# Reshaping a minibinder against a DUF6838 family protein

The surface this binder covers is a stretch of β-sheet bordered by loops, on a DUF6838 family protein from Gammaproteobacteria. It combines a hydrophobic patch, rich in leucines and aromatic rings, with several acidic side chains. The binder is a helical miniprotein of 70 residues. All structures and binding effects described here are computed, and none has been measured.

Target sequence: MNHSQRVTADYPEQKIIQAIVDRLSATETNVLLGYSATGLADDLTLPAFLIQLESVQEQERQGHRVKALMSLNISAVTKTTKDTTFDLIMLVNSLRQQLDTGERLCTEARKMSFSETQFDIAPNHGHLSFADIQLTIDVIL

Starting binder: HNADEDENSRASVRLIMGLRKISRAGKRAGLTKDEIKELMEAQRPYLAQFVSEEQLDAILDNAKQILEAQ

Folding the sequences together gives this model.
């Protein structure tokens, strides 16, 4: 692991994302943080989860504390087969079970909510098909 | 198993994700499926720098077929 210089998760947003990566990486499904045409291709095998931070929206200030809402998209991606719909449903439910454990992701993390899951099924073998899971997390900054 | 197949899968995932983002933005802007496909095709000169023509055709076909099925 080539993280010794940059793997300090000092901020709540970083801690939350790292915890999600850690929990999903404990499954045997590959996990990729972020999306870049240039940066992260070396070890991606399918099926995989792709984690993208979409926004952090300040909701309220209470003294020195800031309440915010983190919004993430996690995409399950697989090669299209005759079983793809069932495979994606299984991946989505596995993800929910890994993240919804009753334990906080970190001290600053509050309520986690799964909202929409959208399925993009490509019809041909060899195509990729996706399930996009929207996740929100209340956070104290 | 196959290193070449694995590399094609990695490039395809990233590029298709980008095309799917264009598709979603187009839908939010009220564009038709045909207009969105045109936006996807407009990416071809840029994407051609990263993948072969055959891979690019497959990537665009994948993203367009996802859009058409919606």

Binder helix 1 lays Val13, Ile16 and Met17 across a patch that includes the target's Leu44, Leu50, Val77, Leu128 and Phe130. Farther along, binder Arg20 and Arg24 pair with target Asp120 and Asp132, while helix 3 meets the target loop carrying Pro123 and His127. Each mutant is compared with the template, meaning the best design so far.

## 1. Q65A

The modelled interface improves with Q65A, in helix 3. Binder Gln65 rests against the target's Pro123 and His127, whereas alanine touches only Pro123. Elsewhere, binder Lys21 gains a hydrogen bond to target Gln52, and binder Glu5 loses its salt bridge to target Lys79. A small, helix-favoring residue may sit more comfortably against this loop. The mutant becomes the template.

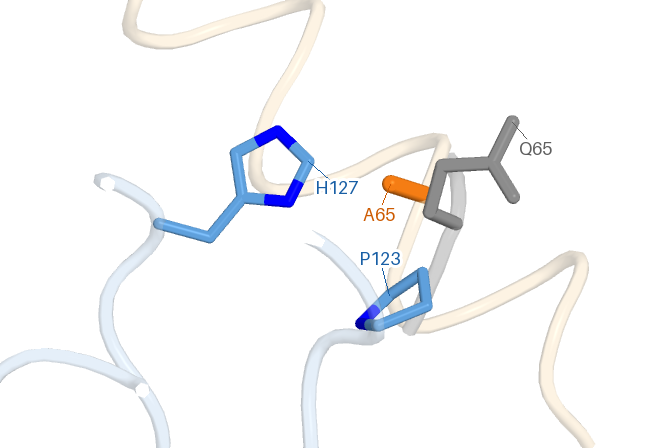
Q65A beside target Pro123 and His127, with the old side chain in gray, the new one in orange and target residues in blue. Only one of the repeated predictions is pictured each time, with dashes for its possible hydrogen bonds; a bond that most other predictions lack is treated as absent in the text.

## 2. A65I

At the same position, A65I ranks lower. Isoleucine reaches target Pro123 just as alanine does, but binder Arg14 loses contact with target Tyr35, and binder Arg24 loses its salt bridge to target Asp120. The branched side chain may nudge the binder out of its seat. Ala65 stays.

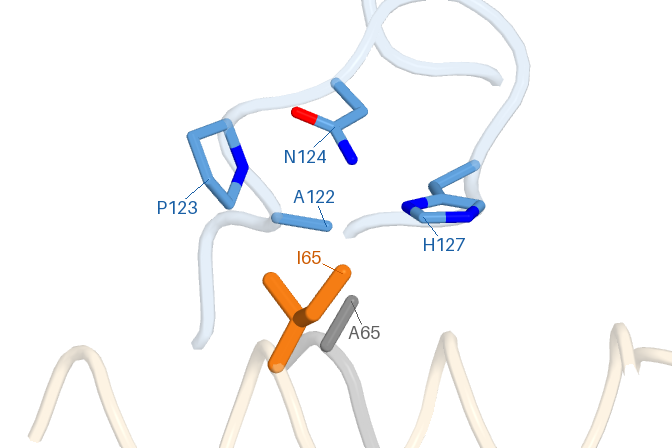
A65I with target Ala122, Pro123, Asn124 and His127.

## 3. V51W

The V51W mutant is a poorer predicted binder and is set aside. Val51 lies in a binder loop with no consistent target contact, and tryptophan only grazes target Gly39. The large ring apparently finds little to bury itself against, although the contacts do not explain the decline.

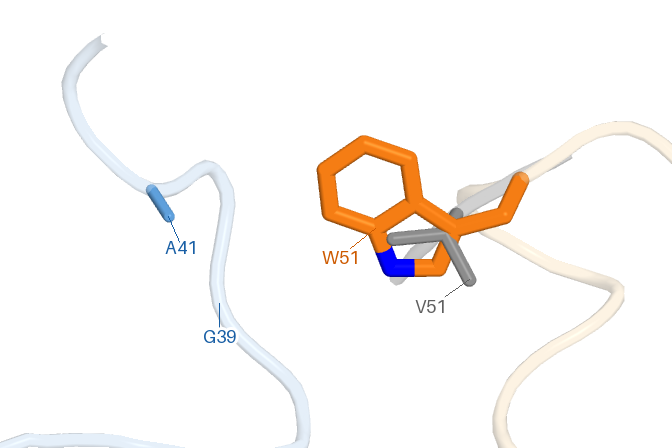
V51W near target Gly39 and Ala41.

## 4. R20H

R20H, in helix 1, is predicted to be very harmful. Binder Arg20 lies against target Phe130 and Asp120 and forms salt bridges with Asp120 and Asp132. With histidine, the binder cannot be placed reliably, so there are no new contacts to compare. Being shorter and mostly uncharged, histidine probably cannot serve the acidic pair as arginine does. The template keeps Arg20.

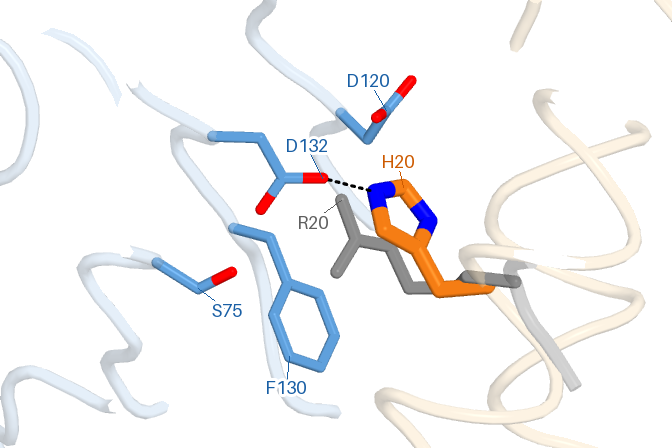
R20H with target Ser75, Asp120, Phe130 and Asp132.

## 5. R14Y

R14Y scores above the template. In helix 1, Arg14 touches target Tyr35 and Leu40. Tyrosine keeps those partners, extends to target Leu32 and Leu50, and hydrogen-bonds to the backbone of Gly34. Backbone hydrogen bonds also appear from binder Asn8, Arg10 and Ala11 to target Leu44, Asp42 and Leu40, respectively. An aromatic ring plausibly suits these leucine-rich surroundings better than a charge. Tyr14 is carried forward.

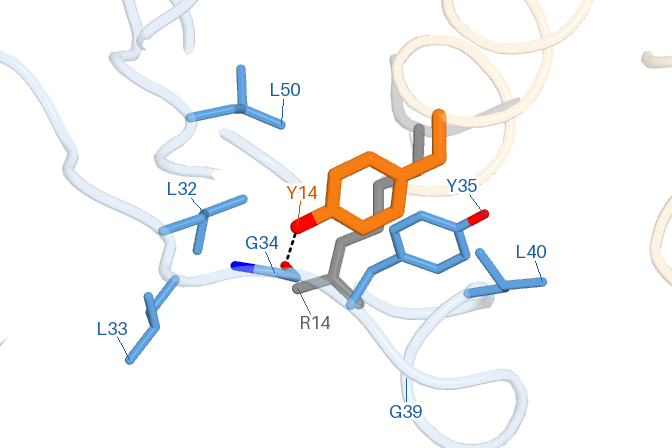
R14Y among target Leu32, Gly34, Tyr35, Leu40 and Leu50.

## 6. R10A

The replacement R10A is predicted to be harmless, with no clear benefit. Early in helix 1, Arg10 contacts target Leu32, Leu40 and Asp42. Alanine gives up the leucines but still touches Asp42 and preserves the backbone hydrogen bond to it. The long side chain thus seems dispensable, though the template is left as it is.

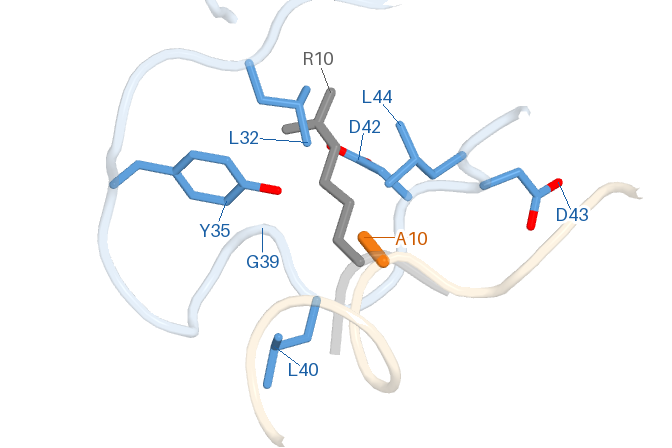
R10A with target Leu32, Leu40, Asp42 and Leu44.

## 7. A11I

One residue along, A11I ranks about level with the template and is not adopted. Alanine and isoleucine both touch target Leu40 and make the same main-chain hydrogen bond with it. That bond needs no particular side chain, and the added bulk finds no new partner.

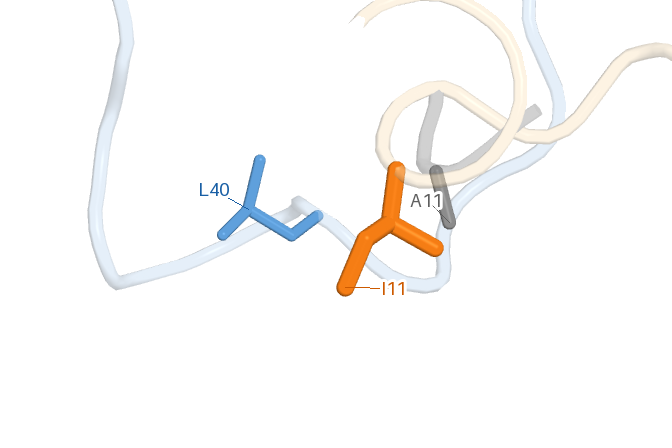
A11I next to target Leu40.

## 8. I16L

I16L yields a better predicted binder. Either isomer sits against target Leu128 and Phe130, and the contacts offer no clear explanation: binder Tyr14 even loses its hydrogen bond to target Gly34, and binder Asn62 its packing against target Leu128. Leucine branches farther from the backbone, which may favor helix 1 or allow a closer fit. Leu16 joins the template.

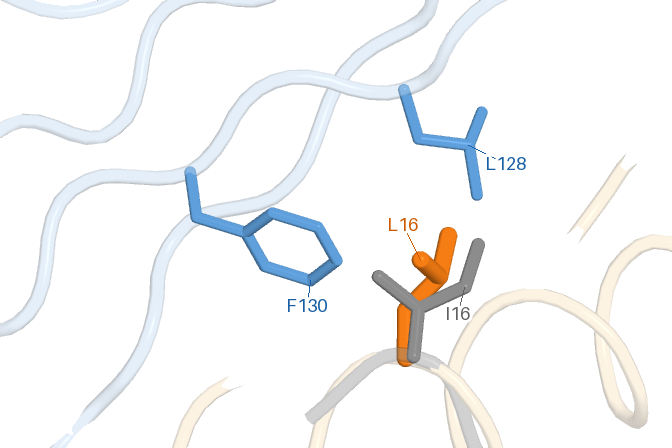
I16L against target Leu128 and Phe130.

## 9. V13L

With V13L, the modelled interface neither improves nor deteriorates appreciably. Val13, in helix 1, nestles among target Leu44, Leu50 and Val77, and leucine also reaches Phe130. Binder Met17 gains target Leu50, but binder Arg10 and Tyr14 both let go of target Leu32. These shifts may cancel out, and Val13 remains.

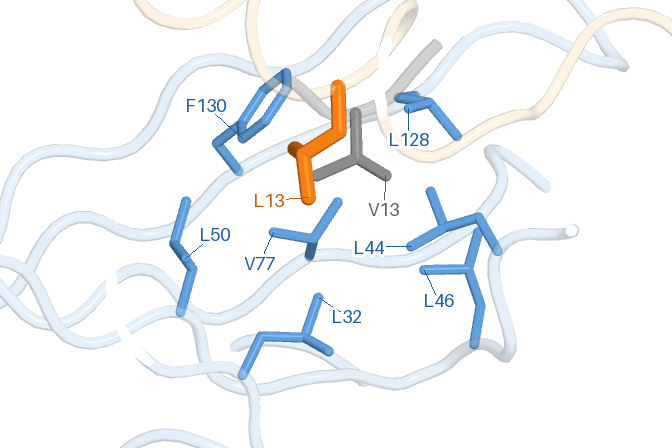
V13L among target Leu44, Leu50, Val77 and Phe130.

## 10. Y14D

Y14D scores below the template. Binder Tyr14 now spans target Leu32, Tyr35, Ser36, Leu40 and Leu50, of which aspartate retains only Tyr35 and Ser36. A short, charged side chain probably leaves the leucines poorly covered and is costly to bury beside them. Tyrosine is retained.

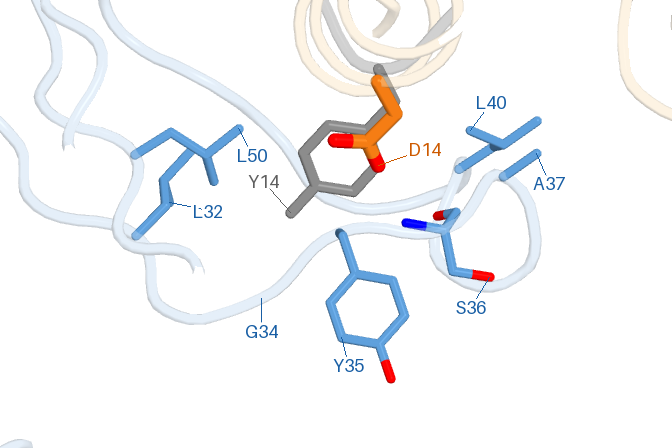
Y14D with target Leu32, Tyr35, Ser36, Leu40 and Leu50.

## 11. R10P

The modelled interface deteriorates sharply with R10P, and the mutant is dropped. Proline keeps arginine's contacts with target Leu40 and Leu44 but not those with Leu32 and Asp42. Binder Ala11 and Phe50 also come away from target Leu40. Since alanine is tolerated here, the likely cause is proline itself, whose rigid ring and missing amide hydrogen can distort the early part of helix 1.

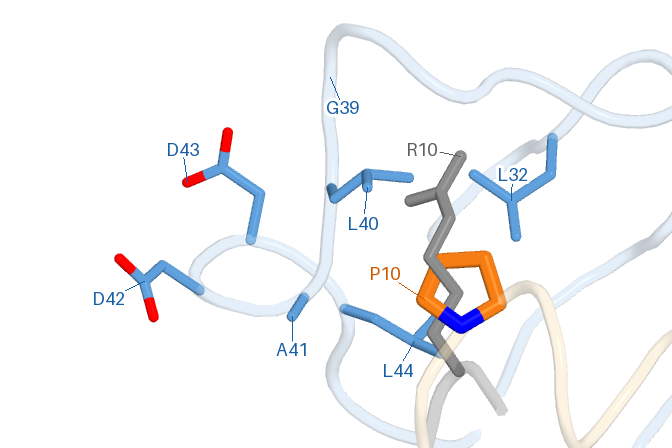
R10P beside target Leu32, Leu40, Asp42 and Leu44.

## 12. R24Q

R24Q is predicted to be harmful. From helix 1, Arg24 leans on target Gln118 and forms salt bridges with Asp120 and Asp132, while glutamine offers only a hydrogen bond to Asp132. A neutral polar group appears to be an inadequate substitute for positive charge at this acidic site, so Arg24 stays.

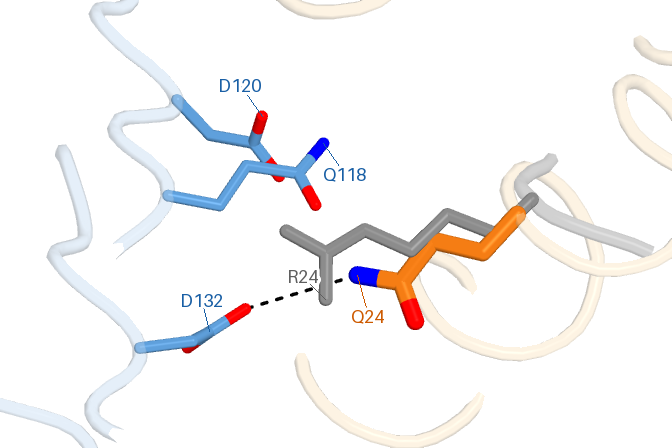
R24Q with target Gln118, Asp120 and Asp132.

## 13. V13Y

The V13Y mutant ranks far lower than the template. Tyrosine keeps valine's contacts with target Leu44, Leu50 and Val77, adds Leu32 and Phe130, and hydrogen-bonds to the backbone of Leu50 and Ser75. Meanwhile, binder Tyr14 loses target Leu32. More contacts need not mean a better fit: a site that accepts valine or leucine may be crowded by a large ring with a polar tip. The template is unchanged.

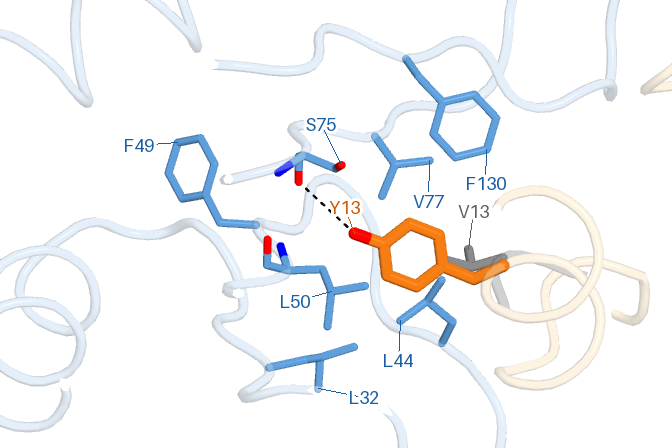
V13Y among target Leu32, Leu44, Leu50, Ser75, Val77 and Phe130.

## 14. R10E

Reversing a charge with R10E makes a poorer predicted binder. Like arginine, glutamate touches target Leu32, Leu40 and Leu44, but it loses Asp42. Binder Val13 also slips off target Leu50 and Val77. Because simply removing the positive charge is tolerated, repulsion from target Asp42 and Asp43 is a reasonable explanation. Arg10 is kept.

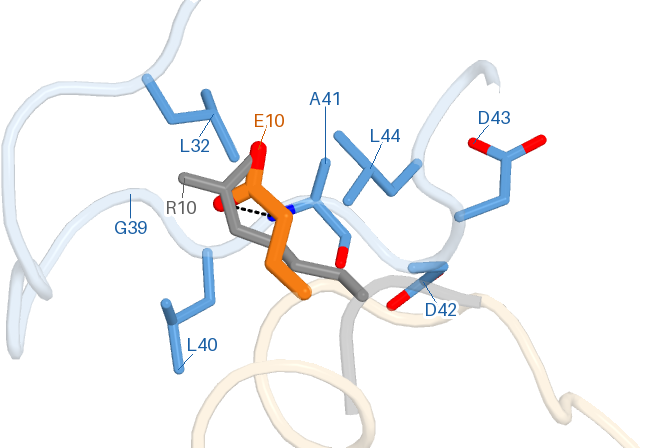
R10E near target Leu40, Asp42, Asp43 and Leu44.

## 15. Y14F

Y14F scores about the same as the template, which keeps tyrosine. Phenylalanine holds on to target Tyr35, Ser36 and Leu40, though not Leu32 or Leu50. Taken with the arginine and aspartate variants, this suggests that the aromatic ring is what matters at binder position 14 and that the hydroxyl is optional.

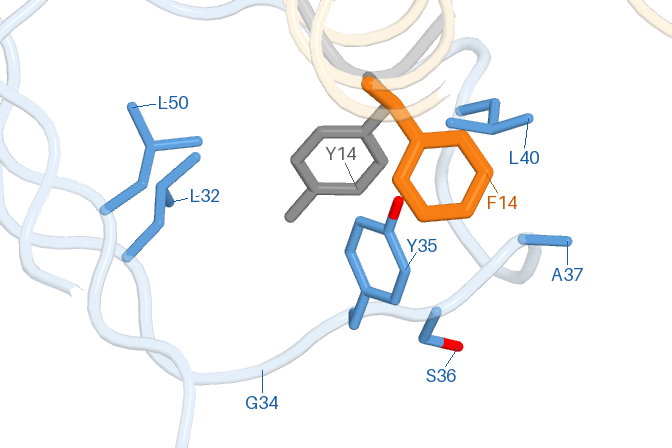
Y14F with target Leu32, Tyr35, Ser36, Leu40 and Leu50.

## 16. D6V

D6V, in the loop before helix 1, is predicted to be helpful. Asp6 has no lasting contact with the target. Valine settles against target Leu128, with backbone-mediated hydrogen bonds to Lys79 and Gly126. Binder Glu5 now touches target Gly126 and binder Asn8 bonds to target Lys79, although binder Arg10 and Tyr14 shed some packing. A small hydrophobic side chain may help dock the loop. This mutant becomes the template.

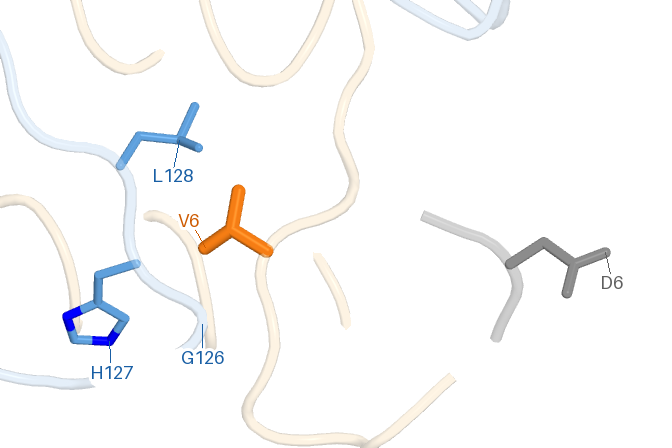
D6V with target Gly126, His127 and Leu128, the old binder superimposed on the new pose.

## 17. L16P

L16P scores far below the template and is discarded. Of leucine's target partners, Leu128 and Phe130, proline keeps only Phe130. Its binder neighbor Met17 loses target Ser75 and Phe130. A proline within helix 1 probably breaks the helical hydrogen bonding just where the helix crosses the hydrophobic patch.

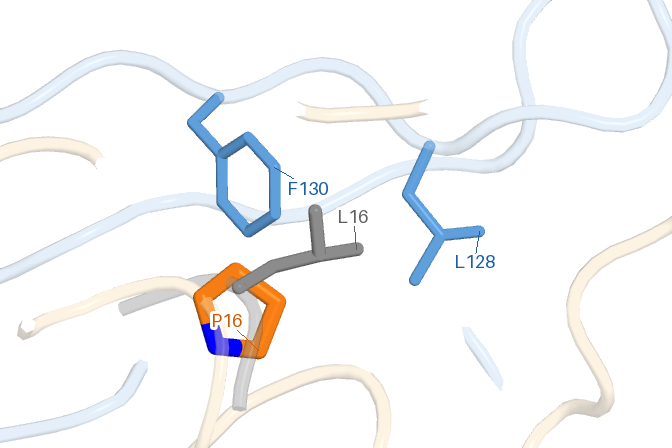
L16P beside target Leu128 and Phe130.

## What the target wants from a binder

The best design overall is D6V+R14Y+I16L+Q65A. It ranks far higher than the starting binder, and its interface is predicted with confidence.

Final binder: HNADEVENSRASVYLLMGLRKISRAGKRAGLTKDEIKELMEAQRPYLAQFVSEEQLDAILDNAKAILEAQ

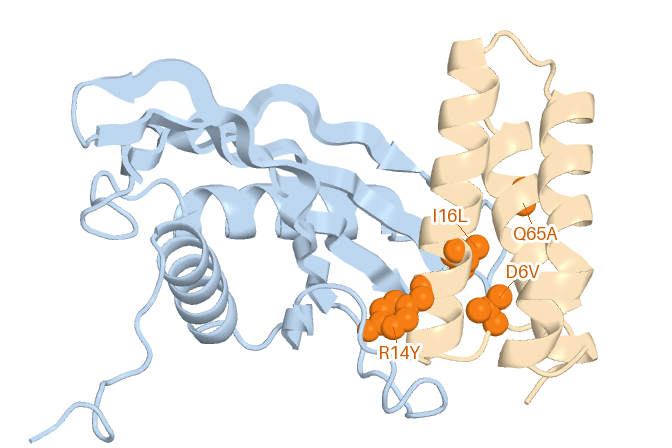
The final complex, with the target in pale blue, the binder in pale orange and side chains that differ from the start as orange spheres.

The predictions favor a binder whose first helix matches the target's hydrophobic patch and then its acidic pair. On that helix, position 13 suits a modest aliphatic side chain, valine or leucine. Position 14 favors an aromatic ring against target Tyr35 and Leu40, and position 16 favors leucine against target Leu128 and Phe130. Binder Met17 also covers the patch, though no mutant tests it. Arginines at binder positions 20 and 24 are favored opposite target Asp120 and Asp132.

At the edges, the models prefer valine at binder position 6, beside target Leu128, and alanine at position 65, beside target Pro123. Binder positions 10 and 11 hydrogen-bond through their backbones and allow some freedom of side chain.

The predictions disfavor proline at binder positions 10 and 16, acidic residues at 10 and 14, and loss of the arginine charge at 20 or 24. Added size is no shortcut either, since tyrosine at 13, tryptophan at 51 and isoleucine at 65 all rank lower than the smaller residues they replace.